# Mutating a minibinder against a DUF551 domain-containing protein

Target, from a DUF551 domain-containing protein: MANWIKCSERMPEKYTDVLIYTTDPGEILLAYLNKSNEFRYDRDYDGDEMTCYATHWQPLPEPPQE

Starting minibinder: NHHDGDDAAAPREMARILILVMSNALRRLGIRIERLRAKGKAKKVARLERRRRELEELKRRTRSAPSMSAPEMARFLRSIINELRPVLRQ

All structures and effects described here are computed predictions, untested by experiment.

1. R89F probably left the binder holding the target far more tightly, according to the prediction. In the binder's third helix, Arg89 had formed a salt bridge with target Asp17 and rested against target Tyr32. Phe89 gave up the bridge but lay against target Tyr32, Arg40 and Tyr41, with a backbone hydrogen bond to Arg40. A flat, nonpolar ring apparently suited this patch of two tyrosines better than a flexible, charged chain. The mutant became the best design so far.

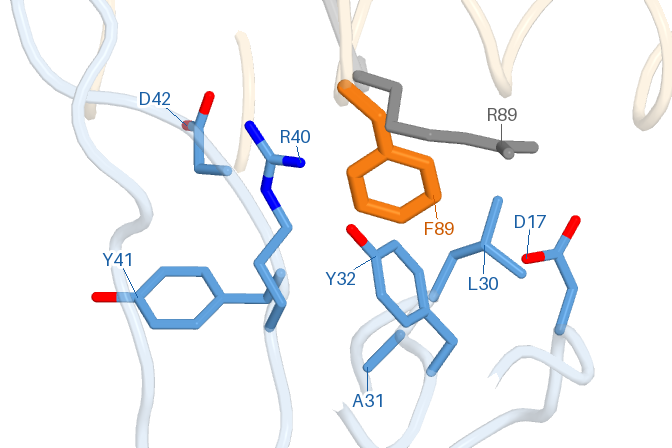
R89F near target Asp17, Tyr32, Arg40 and Tyr41, with the old side chain gray, the new one orange and target residues blue. Each close-up shows one of several predicted models, with close polar atoms joined by dashes; a bond that most other predictions lack is treated as absent in the text.

2. With R28H, predicted binding weakened sharply. Arg28, in the binder's first helix, had leaned on target Tyr41 and paired with target Asp42, whereas His28 only grazed Asp42. Histidine is shorter and mostly uncharged at neutral pH, so it likely lacked both the reach and the charge for this site. Arg28 was retained.

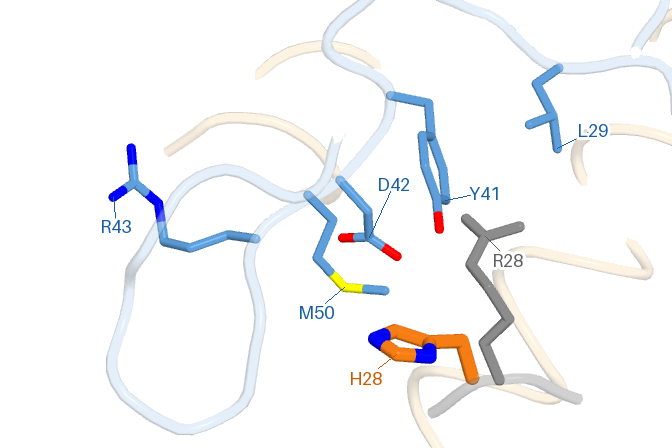
R28H beside target Tyr41 and Asp42.

3. Here F89G greatly lowered predicted binding. Binder Gly89 preserved the backbone hydrogen bond to target Arg40 but had no side chain to set against Tyr32, Arg40 and Tyr41. This suggested that the benefit of Phe89 came from its ring and that the backbone bond alone was insufficient. The mutation was dropped.

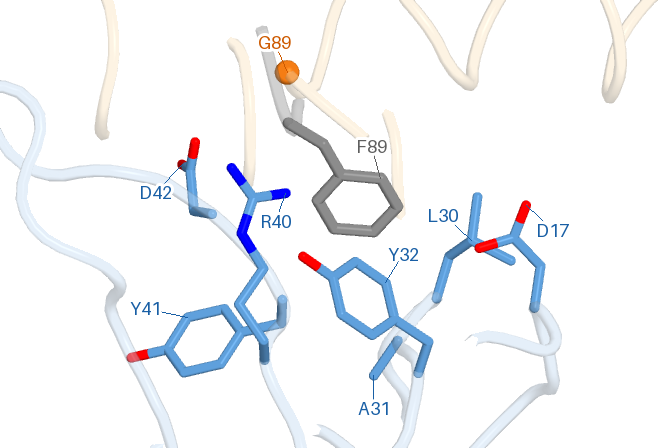
F89G beside target Tyr32, Arg40 and Tyr41.

4. F89K was predicted to leave the binder far less tightly bound. Binder Lys89 restored the salt bridge to target Asp17, touched target Tyr32 and Arg40, and made backbone hydrogen bonds to Arg40 and Arg43, but lost target Tyr41. Arginine, glycine and lysine had now all missed that tyrosine and all fared much worse than phenylalanine, implying that polar contacts could not replace aromatic packing here. Phe89 stayed.

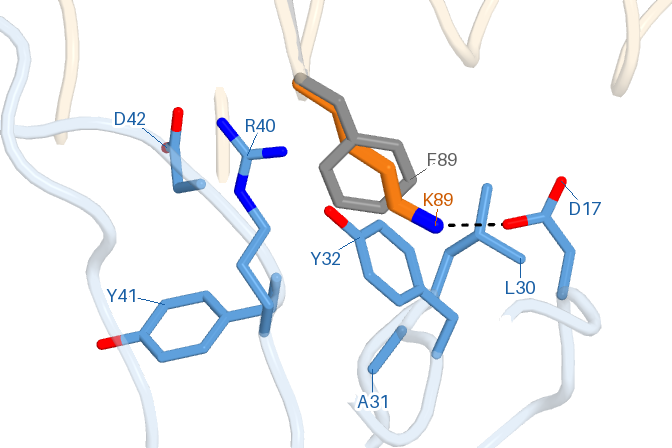
F89K near target Asp17, Tyr32, Arg40 and Tyr41.

5. With R28E/R85Q, computed binding fell steeply. The mutant could not be placed reliably on the target, so its contacts were unknown. Previously, binder Arg28 had paired with target Asp42, and Arg85, in the binder's third helix, with target Asp17. Glutamate could repel the first aspartate, and neutral glutamine cannot form a salt bridge with the second, but their shares of the loss could not be separated. Neither mutation was kept.

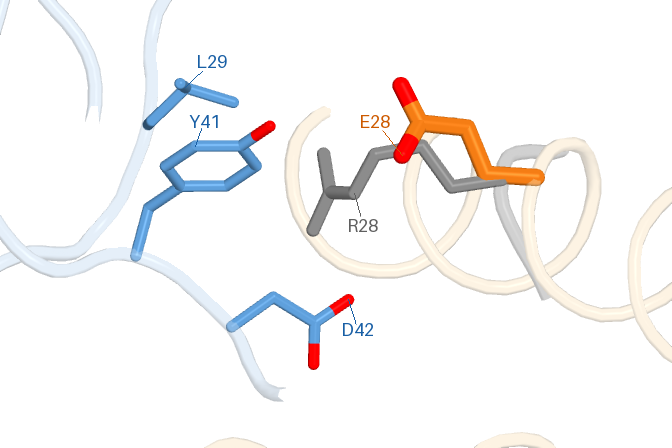
R28E near target Leu29, Tyr41 and Asp42.

6. Here K44R kept predicted binding about steady. Lys44, in the binder's second helix, had formed a salt bridge with target Asp46. Arginine maintained it, while also resting on target Tyr45 and hydrogen bonding to its backbone. The additions brought no evident benefit, and either positive side chain seemed adequate. Lys44 remained.

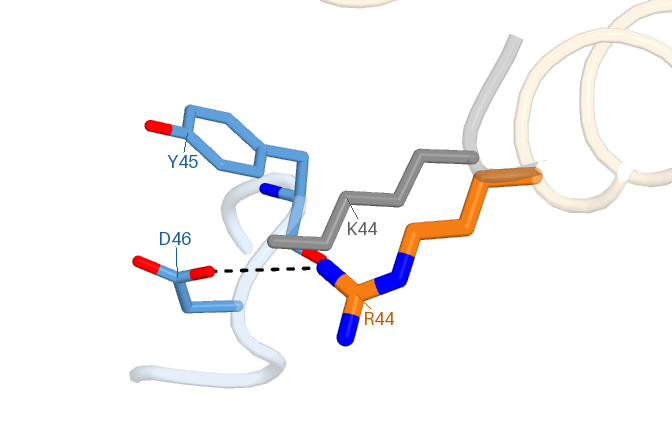
K44R beside target Tyr45 and Asp46.

7. R28I probably loosened the binder's hold, as modelled. The new isoleucine settled against target Tyr45 and Met50 in place of Tyr41 and Asp42, and the salt bridges from binder positions 28 and 32 to Asp42 both disappeared. Nonpolar packing may have made the loss smaller than with histidine, but neither replacement supplied arginine's long reach and positive charge. Binder Arg28 was again retained.

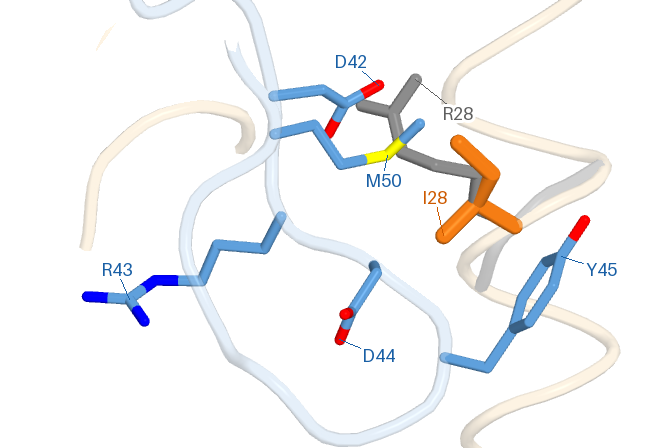
R28I near target Asp42, Tyr45 and Met50, with the old binder laid onto the new pose.

8. With R32Q, predicted binding improved. Arg32, in the binder's first helix, had paired with target Asp42, touched Asp44 and hydrogen bonded to the backbone of Arg43. Gln32 instead lay against target Asp44 and Tyr45 and bonded to the Tyr45 backbone. Elsewhere, binder Leu88 gained a backbone-to-backbone hydrogen bond with target Arg43, and binder Arg75 left target Pro64. With binder Arg28 already serving Asp42, a second charge may have been less useful than a neutral amide fitted to the neighboring loop. This mutant became the best design so far.

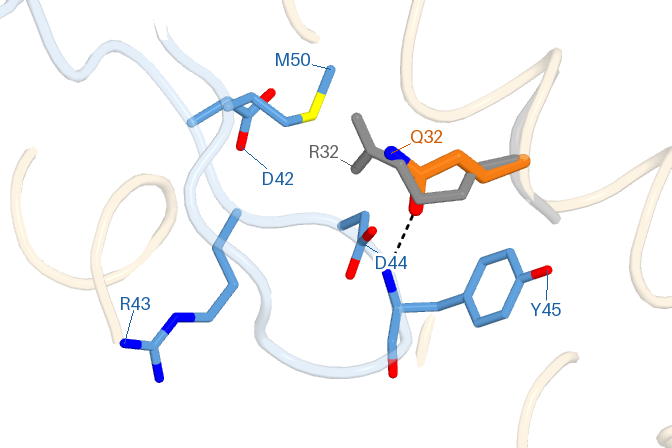
R32Q beside target Asp42, Arg43, Asp44 and Tyr45.

9. Here I17L/L36A raised predicted binding. Both positions, in the binder's first helix, kept their partners: residue 17 met target Leu19 and Ile28, and residue 36 met target Tyr45. Around them, binder Val21 gained contact with target Leu30, binder Arg35 reached Tyr45, and binder Gln32 moved its hydrogen bond to the backbone of target Arg43. Binder Asn24 and Lys44 lost their contacts with target Glu27 and Asp46, respectively. The reshaped and smaller side chains may have let the helix settle better, although neither mutation could be credited alone. Both were carried forward in the best design so far.

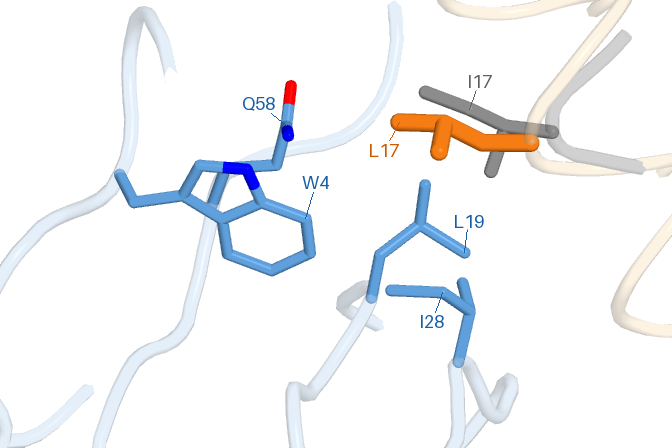
I17L near target Trp4, Leu19 and Ile28.

10. P11N/R85K was expected to leave the binder about as tightly bound. Position 11, in the binder's first helix, had no consistent target contact as either proline or asparagine. Binder Lys85 reproduced arginine's packing and salt bridge with target Asp17, suggesting that either positive group could serve there. Binder Leu17 also picked up contact with target Trp4. The pair was not adopted.

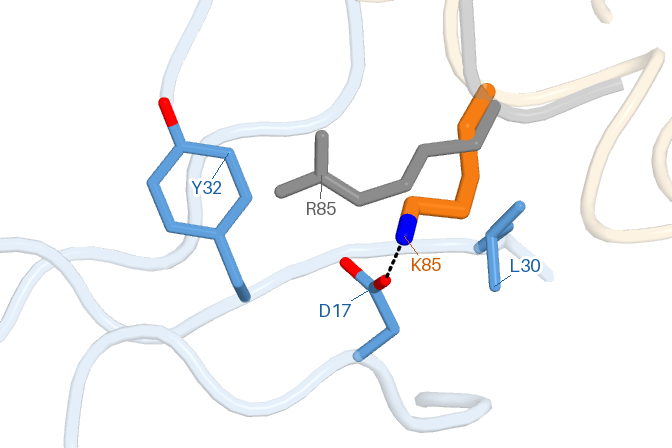
R85K near target Asp17, Leu30 and Tyr32.

11. With V21K/L88F, predicted binding weakened severely, and no dependable bound arrangement emerged. Val21, in the binder's first helix, had covered target Ile28, Leu29 and Leu30, while Leu88 met the same Leu30 from the third helix. Burying a lysine charge on this hydrophobic strand would be costly, and a bulkier phenylalanine might crowd it. Either or both could have caused the loss, and both were discarded.

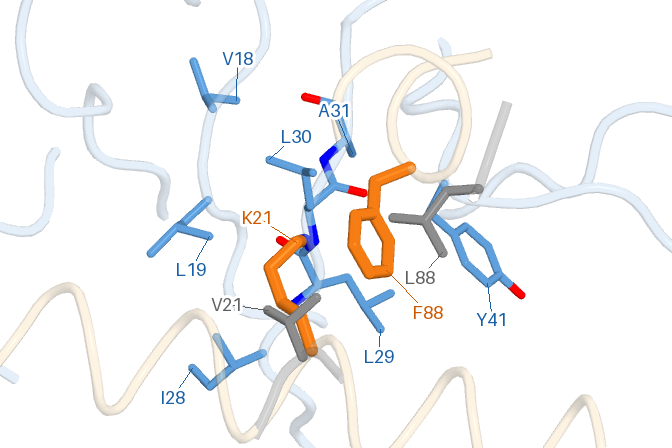
V21K/L88F near target Ile28, Leu29 and Leu30, with the mutant laid onto the earlier design's pose.

12. Here I81F/Q90W lowered computed binding. Ile81, in the binder's third helix, had touched target Leu60, and phenylalanine extended to target Asp17 and Leu30 as well. At the binder's end, Gln90 had only brushed target Arg43, whereas tryptophan lay against it and made backbone hydrogen bonds to Arg40 and Arg43. Binder Arg78, however, lost target Pro63. The added contacts did not explain the decline, though the extra bulk may have disturbed the helix's fit. Neither mutation was kept.

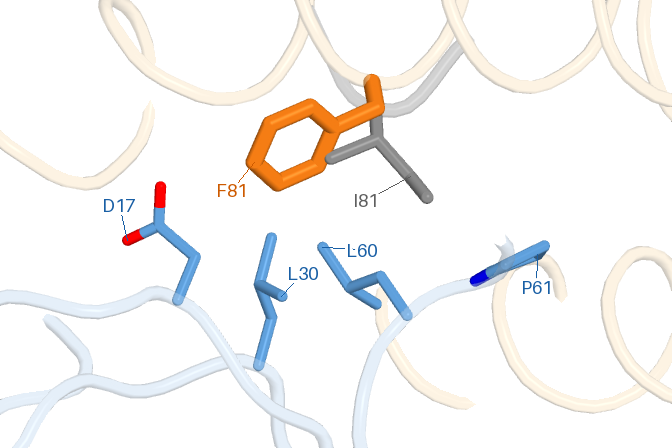
I81F near target Asp17, Leu30 and Leu60.

13. A74E probably left the modelled grip on the target much the same. Alanine and glutamate at this site in the binder's third helix each made only glancing contact with target Pro61. The position seemed peripheral enough to accept a charge without profiting from it. Ala74 stayed.

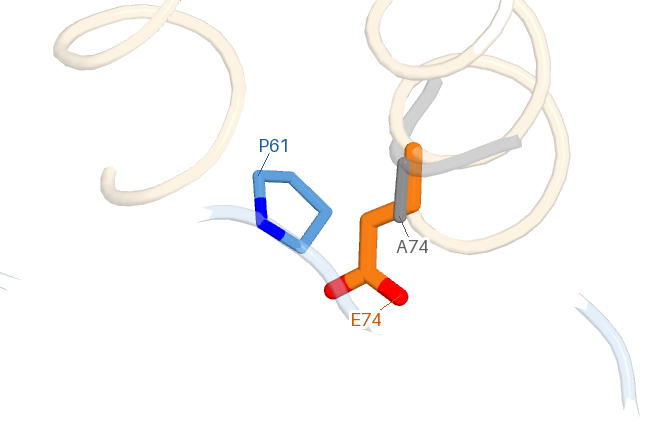
A74E beside target Pro61.

14. With N24A, predicted binding held roughly steady. Asn24, in the binder's first helix, had hydrogen bonded to the backbone of target Ile28, while alanine merely skimmed target Leu29. The bond apparently contributed little overall, perhaps because its partners had to give up bonds to water to form it. The mutation was not adopted.

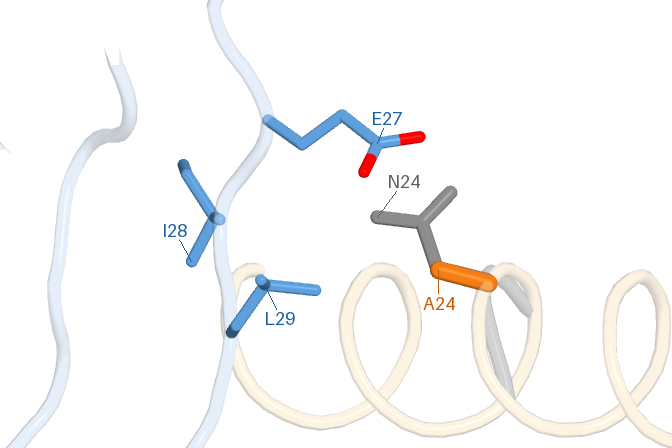
N24A beside target Glu27, Ile28 and Leu29.

15. Here R51K kept computed binding about level. Arg51, in the binder's second helix, had no lasting target contact, whereas lysine formed a salt bridge with target Asp42. As with the earlier Arg32, another positive partner for the aspartate already paired with binder Arg28 seemed to add little. Arg51 remained.

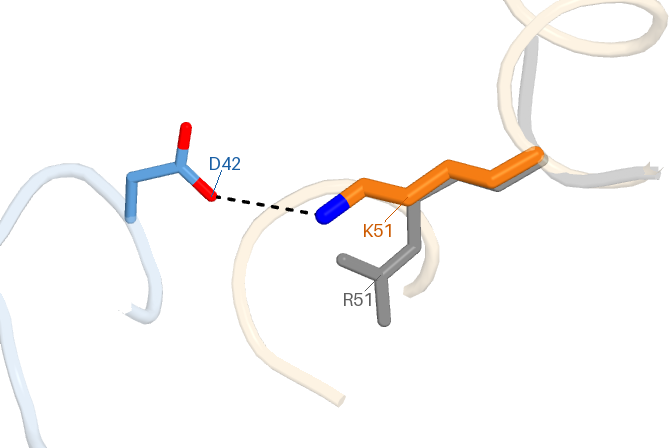
R51K beside target Asp42.

16. R78K/Q90E was predicted to leave the target about as firmly held. In the binder's third helix, Lys78 rested on target Pro63 as arginine had, plausibly because both offer a long hydrocarbon stem to the proline ring. Binder Glu90 made a backbone hydrogen bond to target Arg43, which glutamine had scarcely reached. With no net gain, both mutations were set aside.

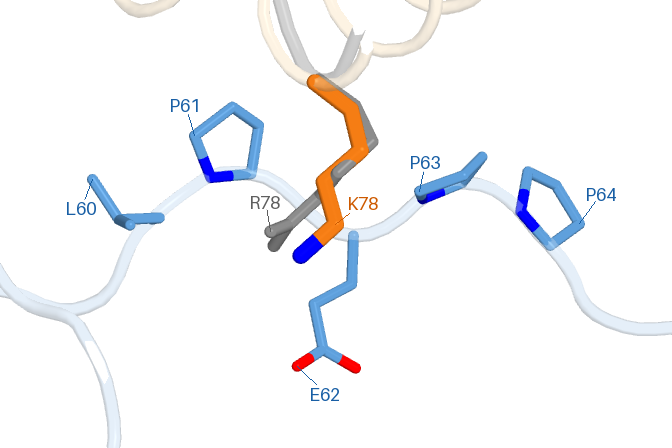
R78K near target Pro61, Glu62 and Pro63.

17. With R35I, predicted binding was essentially unchanged. Both side chains lay against target Tyr45 from the binder's first helix, suggesting that this contact depended on nonpolar surface more than on charge. Arg35 was retained.

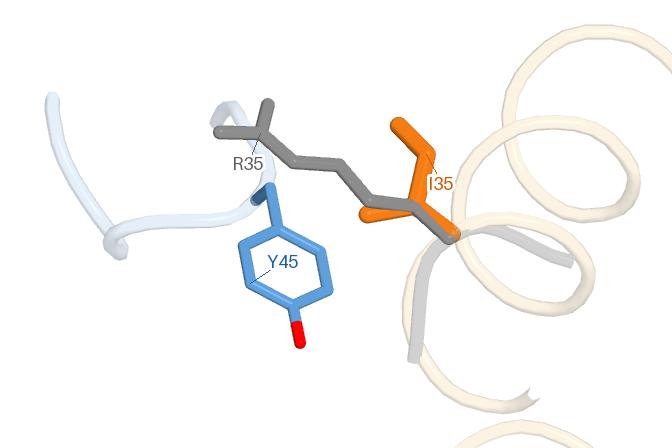
R35I beside target Tyr45.

18. Here L48K kept predicted binding near its previous level. Leu48, in the binder's second helix, had made no persistent target contact. Lysine reached target Tyr45 and hydrogen bonded to its backbone but, as with K44R, extra contact with this loop brought no clear advantage. The mutation was not kept.

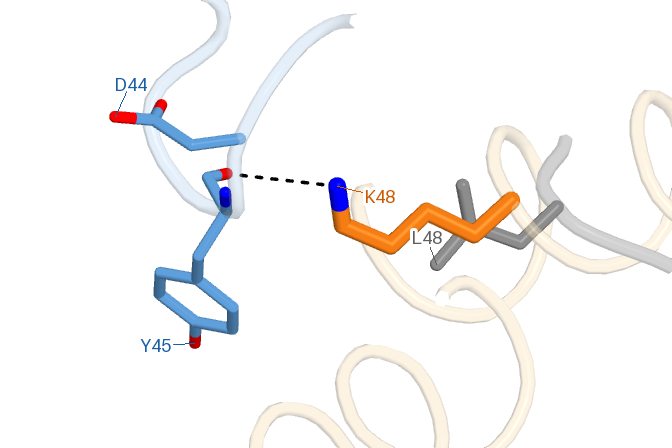
L48K near target Asp44 and Tyr45.

The best design overall was mutant 9, which carried I17L/R32Q/L36A/R89F. It was predicted to bind far better than the starting design, with a confidently modelled interface.

Final sequence: NHHDGDDAAAPREMARLLILVMSNALRRLGIQIERARAKGKAKKVARLERRRRELEELKRRTRSAPSMSAPEMARFLRSIINELRPVLFQ

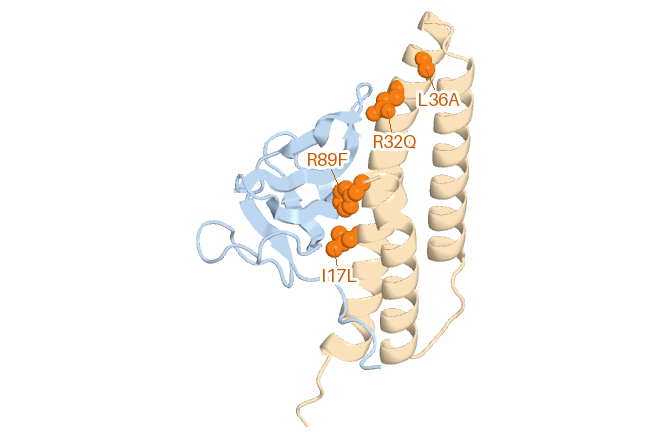
The final complex, with the target pale blue, the binder pale orange and the I17L/R32Q/L36A/R89F side chains as orange spheres.

The predictions most clearly favored two binder residues: an aromatic Phe89 against target Tyr32, Arg40 and Tyr41, and a long, positive Arg28 reaching target Tyr41 and Asp42. Alongside them, nonpolar binder Met14, Leu17, Val21, Ile81, Leu84 and Leu88 covered the target's Leu19, Ile28 to Leu30, Leu60 and Pro61, although their individual contributions were not isolated. Near target Tyr45, the binder fared better with neutral glutamine at 32, and with alanine at 36 when introduced together with Leu17. Either arginine or lysine at binder position 85 paired with target Asp17.

The predictions argued against glycine or a positive chain at binder position 89 and against shorter, uncharged replacements for Arg28. They also disfavored, as pairs, removing the positive charges at 28 and 85, combining a charge at 21 with more bulk at 88, and placing large aromatics at 81 and 90. Extra salt bridges and hydrogen bonds from the binder's second helix offered little predicted benefit.